# Nanobody variants against a DUF424 domain-containing protein

The target is a DUF424 domain-containing protein from Methanosarcinaceae.

Target sequence: MYLKIYKNGGHVLVAACDKEVLGKALKHGNSVVEINEAFYGEELASEEELQKALEEATTANLFGEKTIKCAIKCGLIDPDSVIVIDCVPHAQAFRV

Starting nanobody, numbered sequentially along the chain: EVQLVESGGGLVQPGGSLRLSCAASGFDFDRSYISWVRQAPGKGLEWVATILVYMGFTDYVDSVKGRFTISRDNAKKSLYLQMNSLRAEDTAVYYCAKSLGFLIVSLSRGQGTLVTVSS

Computed backbone of the complex, before any changes:
């Protein structure tokens, strides 16, 4: 999985996606959504590294089945909040 | 219904400054990524900057880093783009758009506001 971590004050944003979806342009209605390496990162991470990052996250932005499955196991993502964009699952989470 | 209304465009000389506004309604403003995008005459859309509103995470296209700053007023559900040291190549119609993250553009955008930078 690709992983990028952003920090701003007390907030931690985890952007992650499955390896095979990075760089894809996905149809979303009449627009195109790009899974951009600038946002989701340039570094490969293990599932364990992703789980550790998600434990610290105050928000997450995730693409791909494997990445989202990991986040559901961590309890960060409600399965009902997952949407599918051009056959790729996407989810966001916010800790209040 | 999602609504985004841009304002604050105008004519400005090179090196000048301008502040654009974006009034948002019809969605959860605080938990949204909102982007500024622009379209120069005869060109496609170019991403300019994005903010994750509540948490204040921002990013900018390289050509505007250090010159443009996103800010927000959560009470007014409004975003601002402060544009300093303007150049002729910044001439465009500017849109604010609800997006899914940085560098992601959706259809939920306003009518735009024209910024012209010329001598």
């Amino acid at each position: 999985m690709y992983l990028k971590i952003y920090k701003n004050g007390g907030h931690v944003l985890v952007a992650a996606c499955d390896k095979e979806v990075l760089g894809k342009a996905l149809k979303h209605g009449n627009s195109v959504v790009e899974i951009n390496e600038a946002f989701y990162g340039e570094e490969l991470a293990s599932e364990e590294e992703l789980q550790k990052a998600l434990e610290e996250a105050t928000t997450a932005n995730l693409f791909g089945e494997k990445t989202i499955k990991c986040a559901i196991k961590c309890g960060l993502i409600d399965p009902d909040s997952v949407i599918v964009i051009d056959c790729v699952p996407h989810a966001q989470a916010f800790r209040v | 219904e999602v609504q985004l209304v841009e304002s604050g465009g105008g004519l400005v000389q090179p090196g000048g400054s301008l502040r654009l506004s974006c009034a948002a309604s019809g969605f959860d403003f605080d938990r949204s990524y909102i982007s500024w995008v622009r379209q120069a005459p005869g060109k496609g859309l170019e991403w300019v900057a994005t903010i994750l509103v509540y948490m204040g995470f921002t990013d900018y296209v390289d050509s505007v880093k250090g010159r443009f700053t996103i800010s927000r007023d959560n009470a007014k559900k409004s975003l601002y783009l402060q544009m300093n040291s303007l150049r002729a190549e910044d001439t465009a119609v500017y849109y604010c758009a609800k997006s899914l993250g940085f560098l992601i553009v959706s259809l939920s955008r306003g009518q735009g506001t024209l910024v012209t930078v010329s001598s």

All structures and binding effects here are computed rather than measured.

## Candidate 1

Built from the starting nanobody, the Met55→Phe and Phe57→Pro variant is predicted to be the weaker binder. In the parent, these CDR2 residues cover the target's Tyr6 to Asn8, His11 to Leu13, Thr58 and Thr59. The variant cannot be placed reliably, so its contacts offer no explanation.

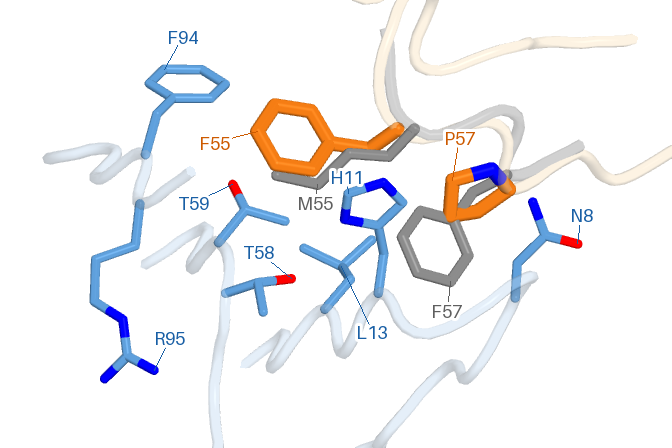
Met55→Phe and Phe57→Pro, with old side chains gray, new ones orange, and target residues including Asn8, His11 and Thr59 blue. Throughout, dashed lines are the polar contacts of just the one model drawn; some don't hold up in repeat predictions, and the text doesn't count them.

## Candidate 2

Gly101→Asn with Ile104→Gln appears to improve predicted binding greatly. In CDR3, glycine hardly reaches the target, whereas asparagine lies against its helical Phe39 and Tyr40 and hydrogen-bonds to Tyr40 and the Glu34 backbone. Gln104 trades packing on target Glu34 for a bond to the Val32 backbone, which binder Ser106 also engages. Polar groups probably suit this strand's available backbone. This becomes the parent.

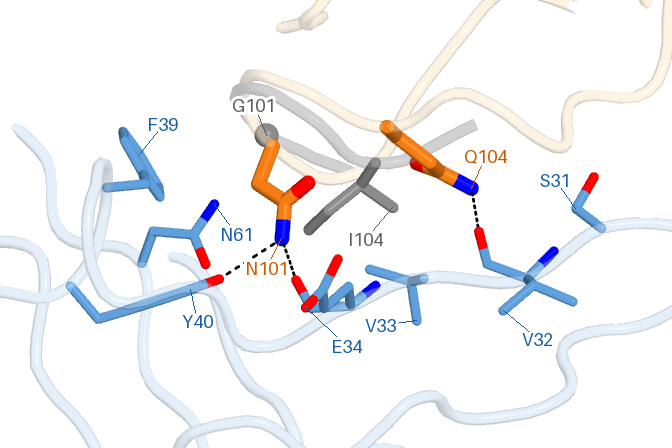
Gly101→Asn and Ile104→Gln beside target Val32, Glu34, Phe39 and Tyr40.

## Candidate 3

In complex with the target, the Leu107→Tyr and Ser108→Gly variant is predicted to bind less favorably than the parent. Tyrosine, like leucine, only grazes the target, while glycine gives up a backbone bond to target Ser31. Two bonds to target Val32 also go, suggesting that this end of CDR3 loosens.

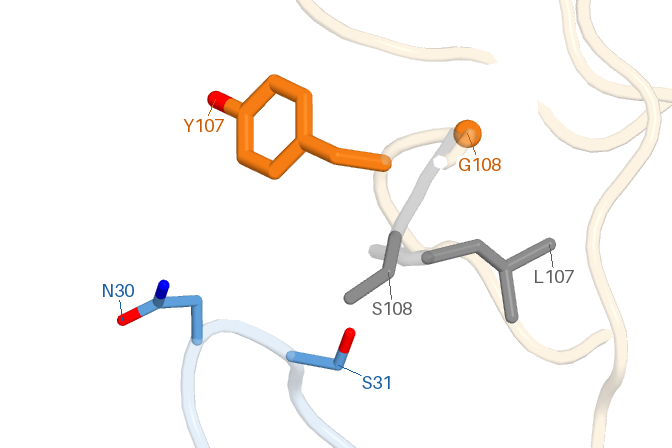
Leu107→Tyr and Ser108→Gly near target Asn30 and Ser31.

## Candidate 4

With Asn101→Met and Ser108→Asn, the binder is expected to bind about as tightly. Both positions lose their hydrogen bonds, but methionine nestles among target Val33, Phe39, Tyr40 and Phe63. Hydrophobic packing may offset the loss. The parent stays.

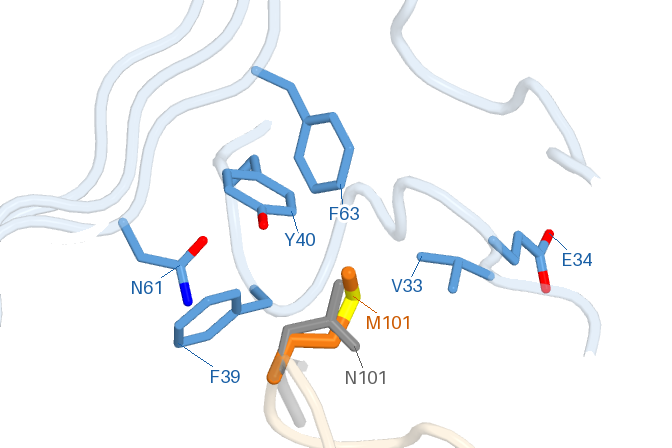
Asn101→Met among target Val33, Phe39, Tyr40 and Phe63.

## Candidate 5

The Asn101→Val and Gln104→Ile variant is predicted to be a much weaker binder than its parent. Both side chains still touch the target, but neither can hydrogen-bond to its Val32, Glu34 or Tyr40. Valine may be too short to compensate through packing.

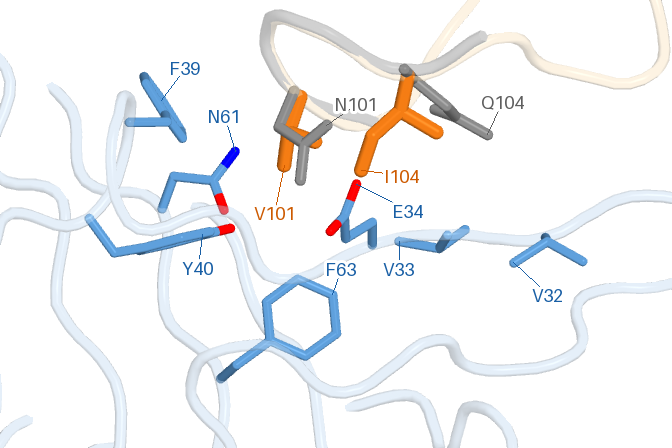
Asn101→Val and Gln104→Ile beside target Val32, Glu34 and Tyr40.

## Candidate 6

Phe57→Arg with Leu100→Tyr appears to impair modelled binding severely. Arginine keeps only target Tyr6 from the broad patch under phenylalanine. In CDR3, Tyr100 gains a hydrogen bond to target His28 and reaches Ile85, but loses the backbone bond to Gln92. Either replacement could be responsible.

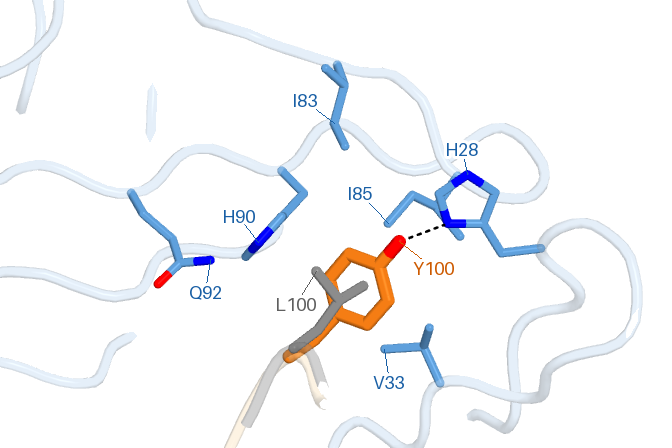
Leu100→Tyr among target His28, Ile85 and Gln92.

## Candidate 7

In the simulated complex, the Leu52→Tyr and Asn101→Gly variant is predicted to bind far less favorably. Tyr52 in CDR2 keeps leucine's contact with target Phe94 and adds Leu13 and a hydrogen bond to Thr59. Glycine, however, surrenders the bonds and packing of Asn101, which probably outweighs that gain.

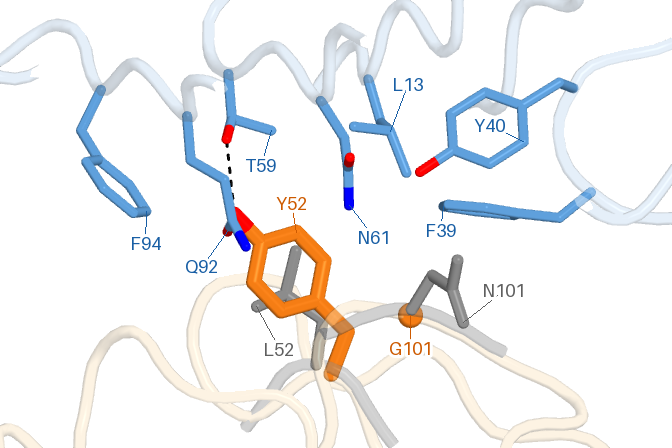
Leu52→Tyr and Asn101→Gly with target Phe39, Tyr40, Thr59 and Phe94.

## Candidate 8

With Met55→His and Leu103→Asn, the binder is expected to bind more tightly. Histidine retains the backbone bond to target Asn8, exchanges Thr58 for Phe94, and hydrogen-bonds to the Arg95 backbone. Asn103 in CDR3 only brushes target Ala38, where leucine packed, so the polar ring at 55 seems the likelier contributor. Both replacements carry forward.

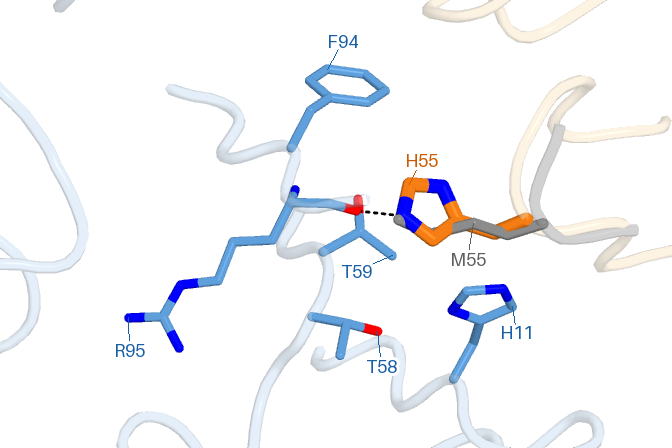
Met55→His among target His11, Thr59, Phe94 and Arg95.

## Candidate 9

Made from this new parent, the Gln104→Tyr and Ser106→Gln variant is predicted to be much the weaker binder. Both positions lose their bonds to the target's Val32 backbone, and neighboring bonds to its Ser31 and Asn36 disappear. The larger side chains may keep CDR3 from lying along the strand.

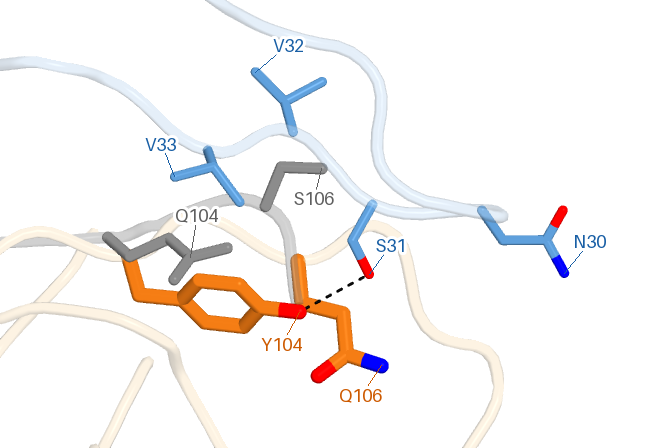
Gln104→Tyr and Ser106→Gln along target Asn30 to Val33.

## Candidate 10

Asn101→Tyr with Phe102→Arg appears to weaken predicted binding sharply. In the parent, both residues rest on target Phe39 and make hydrogen bonds nearby. Tyrosine might crowd that site, but the modelled complex is too uncertain to tell.

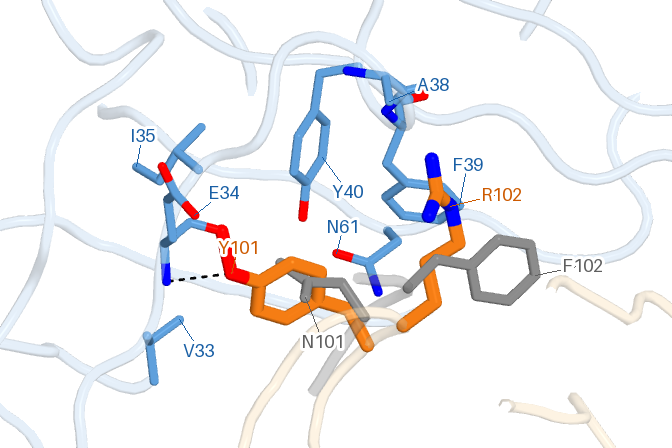
Asn101→Tyr and Phe102→Arg near target Glu34, Phe39 and Tyr40.

## Candidate 11

In simulations, the Arg31→Phe and Asn103→Arg variant is predicted to bind more favorably than the parent. Phe31 in CDR1 keeps the contact with target Phe94 and adds Val96, a nonpolar pair that plausibly suits a phenyl ring. The long Arg103 side chain rests on target Asn36 and Ala38, which asparagine only skimmed. Either could help, and both pass into the next parent.

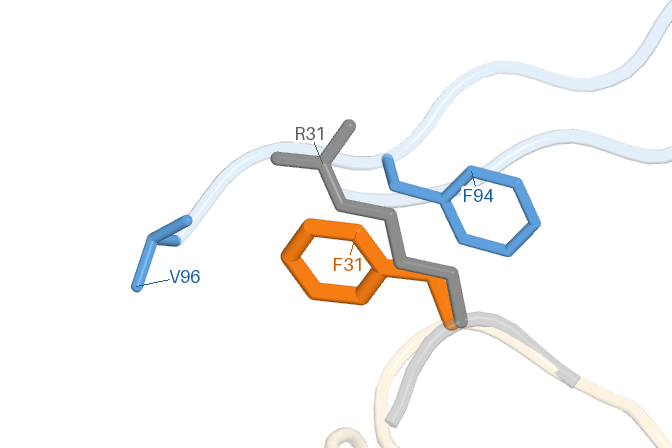
Arg31→Phe beside target Phe94 and Val96.

## Candidate 12

With Tyr33→Trp and His55→Thr, the binder is expected to bind far less tightly. In CDR1, tryptophan stays on target Phe39 but hydrogen-bonds to Gln92 in place of Asn61. Threonine keeps only target His11, losing the bonds to Asn8 and Arg95. Binder Gly56 and Asn101 lose bonds too, suggesting that the disturbance spreads.

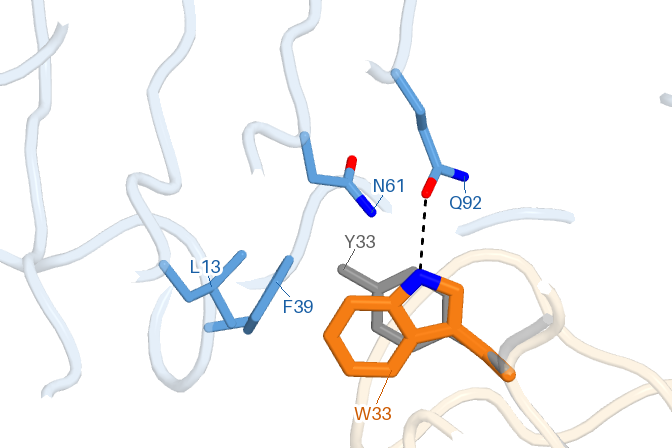
Tyr33→Trp among target Leu13, Phe39, Asn61 and Gln92.

## Candidate 13

The Phe31→Tyr and Asn101→Asp variant is predicted to be a weaker binder than its parent. Tyr31 loses target Val96. Asp101 still bonds to target Tyr40 but no longer to the Glu34 backbone, probably because a carboxylate lacks the amide's hydrogen-bond donor.

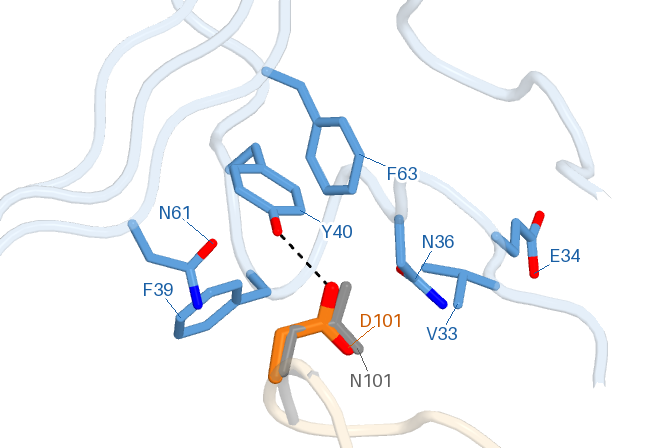
Asn101→Asp beside target Glu34, Phe39 and Tyr40.

## Candidate 14

Phe31→Asn with Phe57→Leu appears to impair computed binding greatly. Asn31 falls short of target Val96, and Leu57 holds target Tyr6, Asn8 and Leu13 but releases Lys7, His11 and Val12. The smaller side chains seem unable to cover what the rings did.

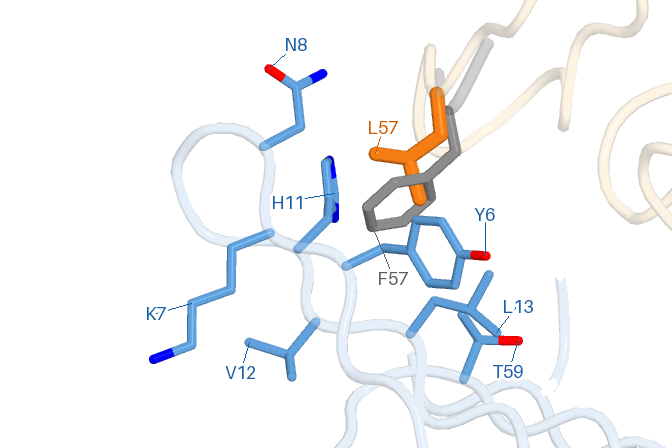
Phe57→Leu against target Tyr6 to Asn8 and His11 to Leu13.

## Candidate 15

In the simulated complex, the His55→Phe and Phe57→Leu variant is predicted to bind far less favorably. The binder shifts: Phe55 takes over the patch Phe57 occupied, and Leu57 sits against target Tyr6 and Phe39. Refilling the patch apparently does not repay the loss of histidine's bonds and of binder Tyr33's packing on target Asn61 and Gln92.

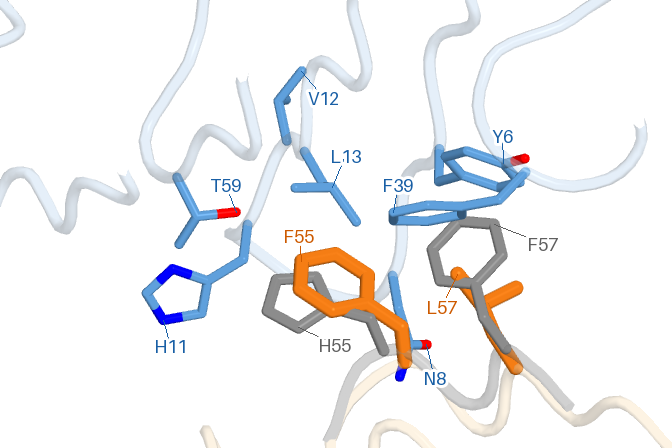
His55→Phe and Phe57→Leu near target Tyr6, His11 and Phe39, with the old binder superposed on the new pose.

## Candidate 16

With Tyr54→Phe and Phe57→Gly, the binder is expected to bind much less tightly. Phe54 in CDR2 leaves target Val96 for Thr58, Thr59 and Phe94, while Gly57 merely grazes target Asn8. Binder His55 moves toward the vacated patch, and the missing ring at 57 is the likelier cause of the drop.

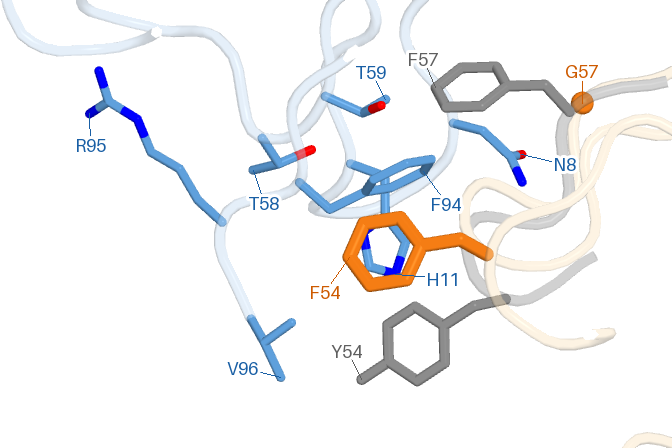
Tyr54→Phe and Phe57→Gly with target Asn8, Thr59, Phe94 and Val96.

## Candidate 17

Built from the same parent, the Tyr54→Arg and Leu100→Phe variant is predicted to be the weaker binder. Arg54 keeps target Val96 but loses His11. Phe100 retains leucine's contacts and adds target Ile85 and His90, so the contacts do not clearly explain the decline.

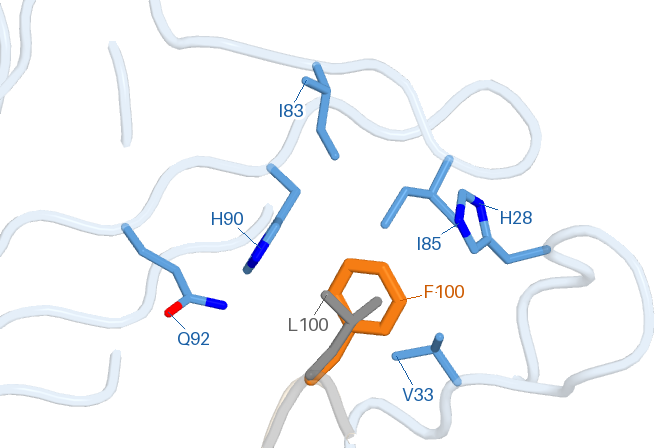
Leu100→Phe among target His28, Val33, Ile85 and His90.

## What the target wants from a binder

Candidate 11 is the best of the series and is predicted to bind far better than the start, with a confidently modelled interface. It carries Arg31→Phe, Met55→His, Gly101→Asn, Leu103→Arg and Ile104→Gln.

Final sequence: EVQLVESGGGLVQPGGSLRLSCAASGFDFDFSYISWVRQAPGKGLEWVATILVYHGFTDYVDSVKGRFTISRDNAKKSLYLQMNSLRAEDTAVYYCAKSLNFRQVSLSRGQGTLVTVSS

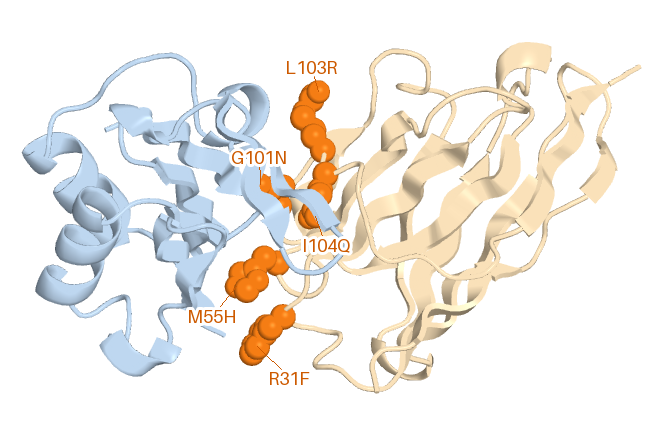
The final complex, with the target pale blue, the binder pale orange, and side chains that differ from the start as orange spheres.

Because the replacements come in pairs, preferences at single positions are inferences. In CDR2, the predictions favor phenylalanine at 57, spread across the target's strands from Tyr6 to Leu13, and histidine at 55, which both packs and bonds to the target's Arg95 backbone. In CDR1, they favor a nonpolar ring at 31 against target Phe94 and Val96, and tyrosine at 33 bonding to target Asn61.

In CDR3, they favor leucine at 100, with its backbone bonded to target Asn61 and Gln92, and amides at 101 and 104 that engage the target's backbone at Glu34 and Val32. Methionine may be a workable alternative at 101. Binder Phe102 and Arg103 cover the target's helix at Ala38 and Phe39, while serines at 106 and 108 lie along its Val32 and Ser31.

The predictions disfavor removing the ring at 57, placing aromatics at 100, putting glycine, valine, aspartate or tyrosine at 101, and adding bulk at 104 and 106. Extra contacts in one place seldom appear to make up for hydrogen bonds lost elsewhere.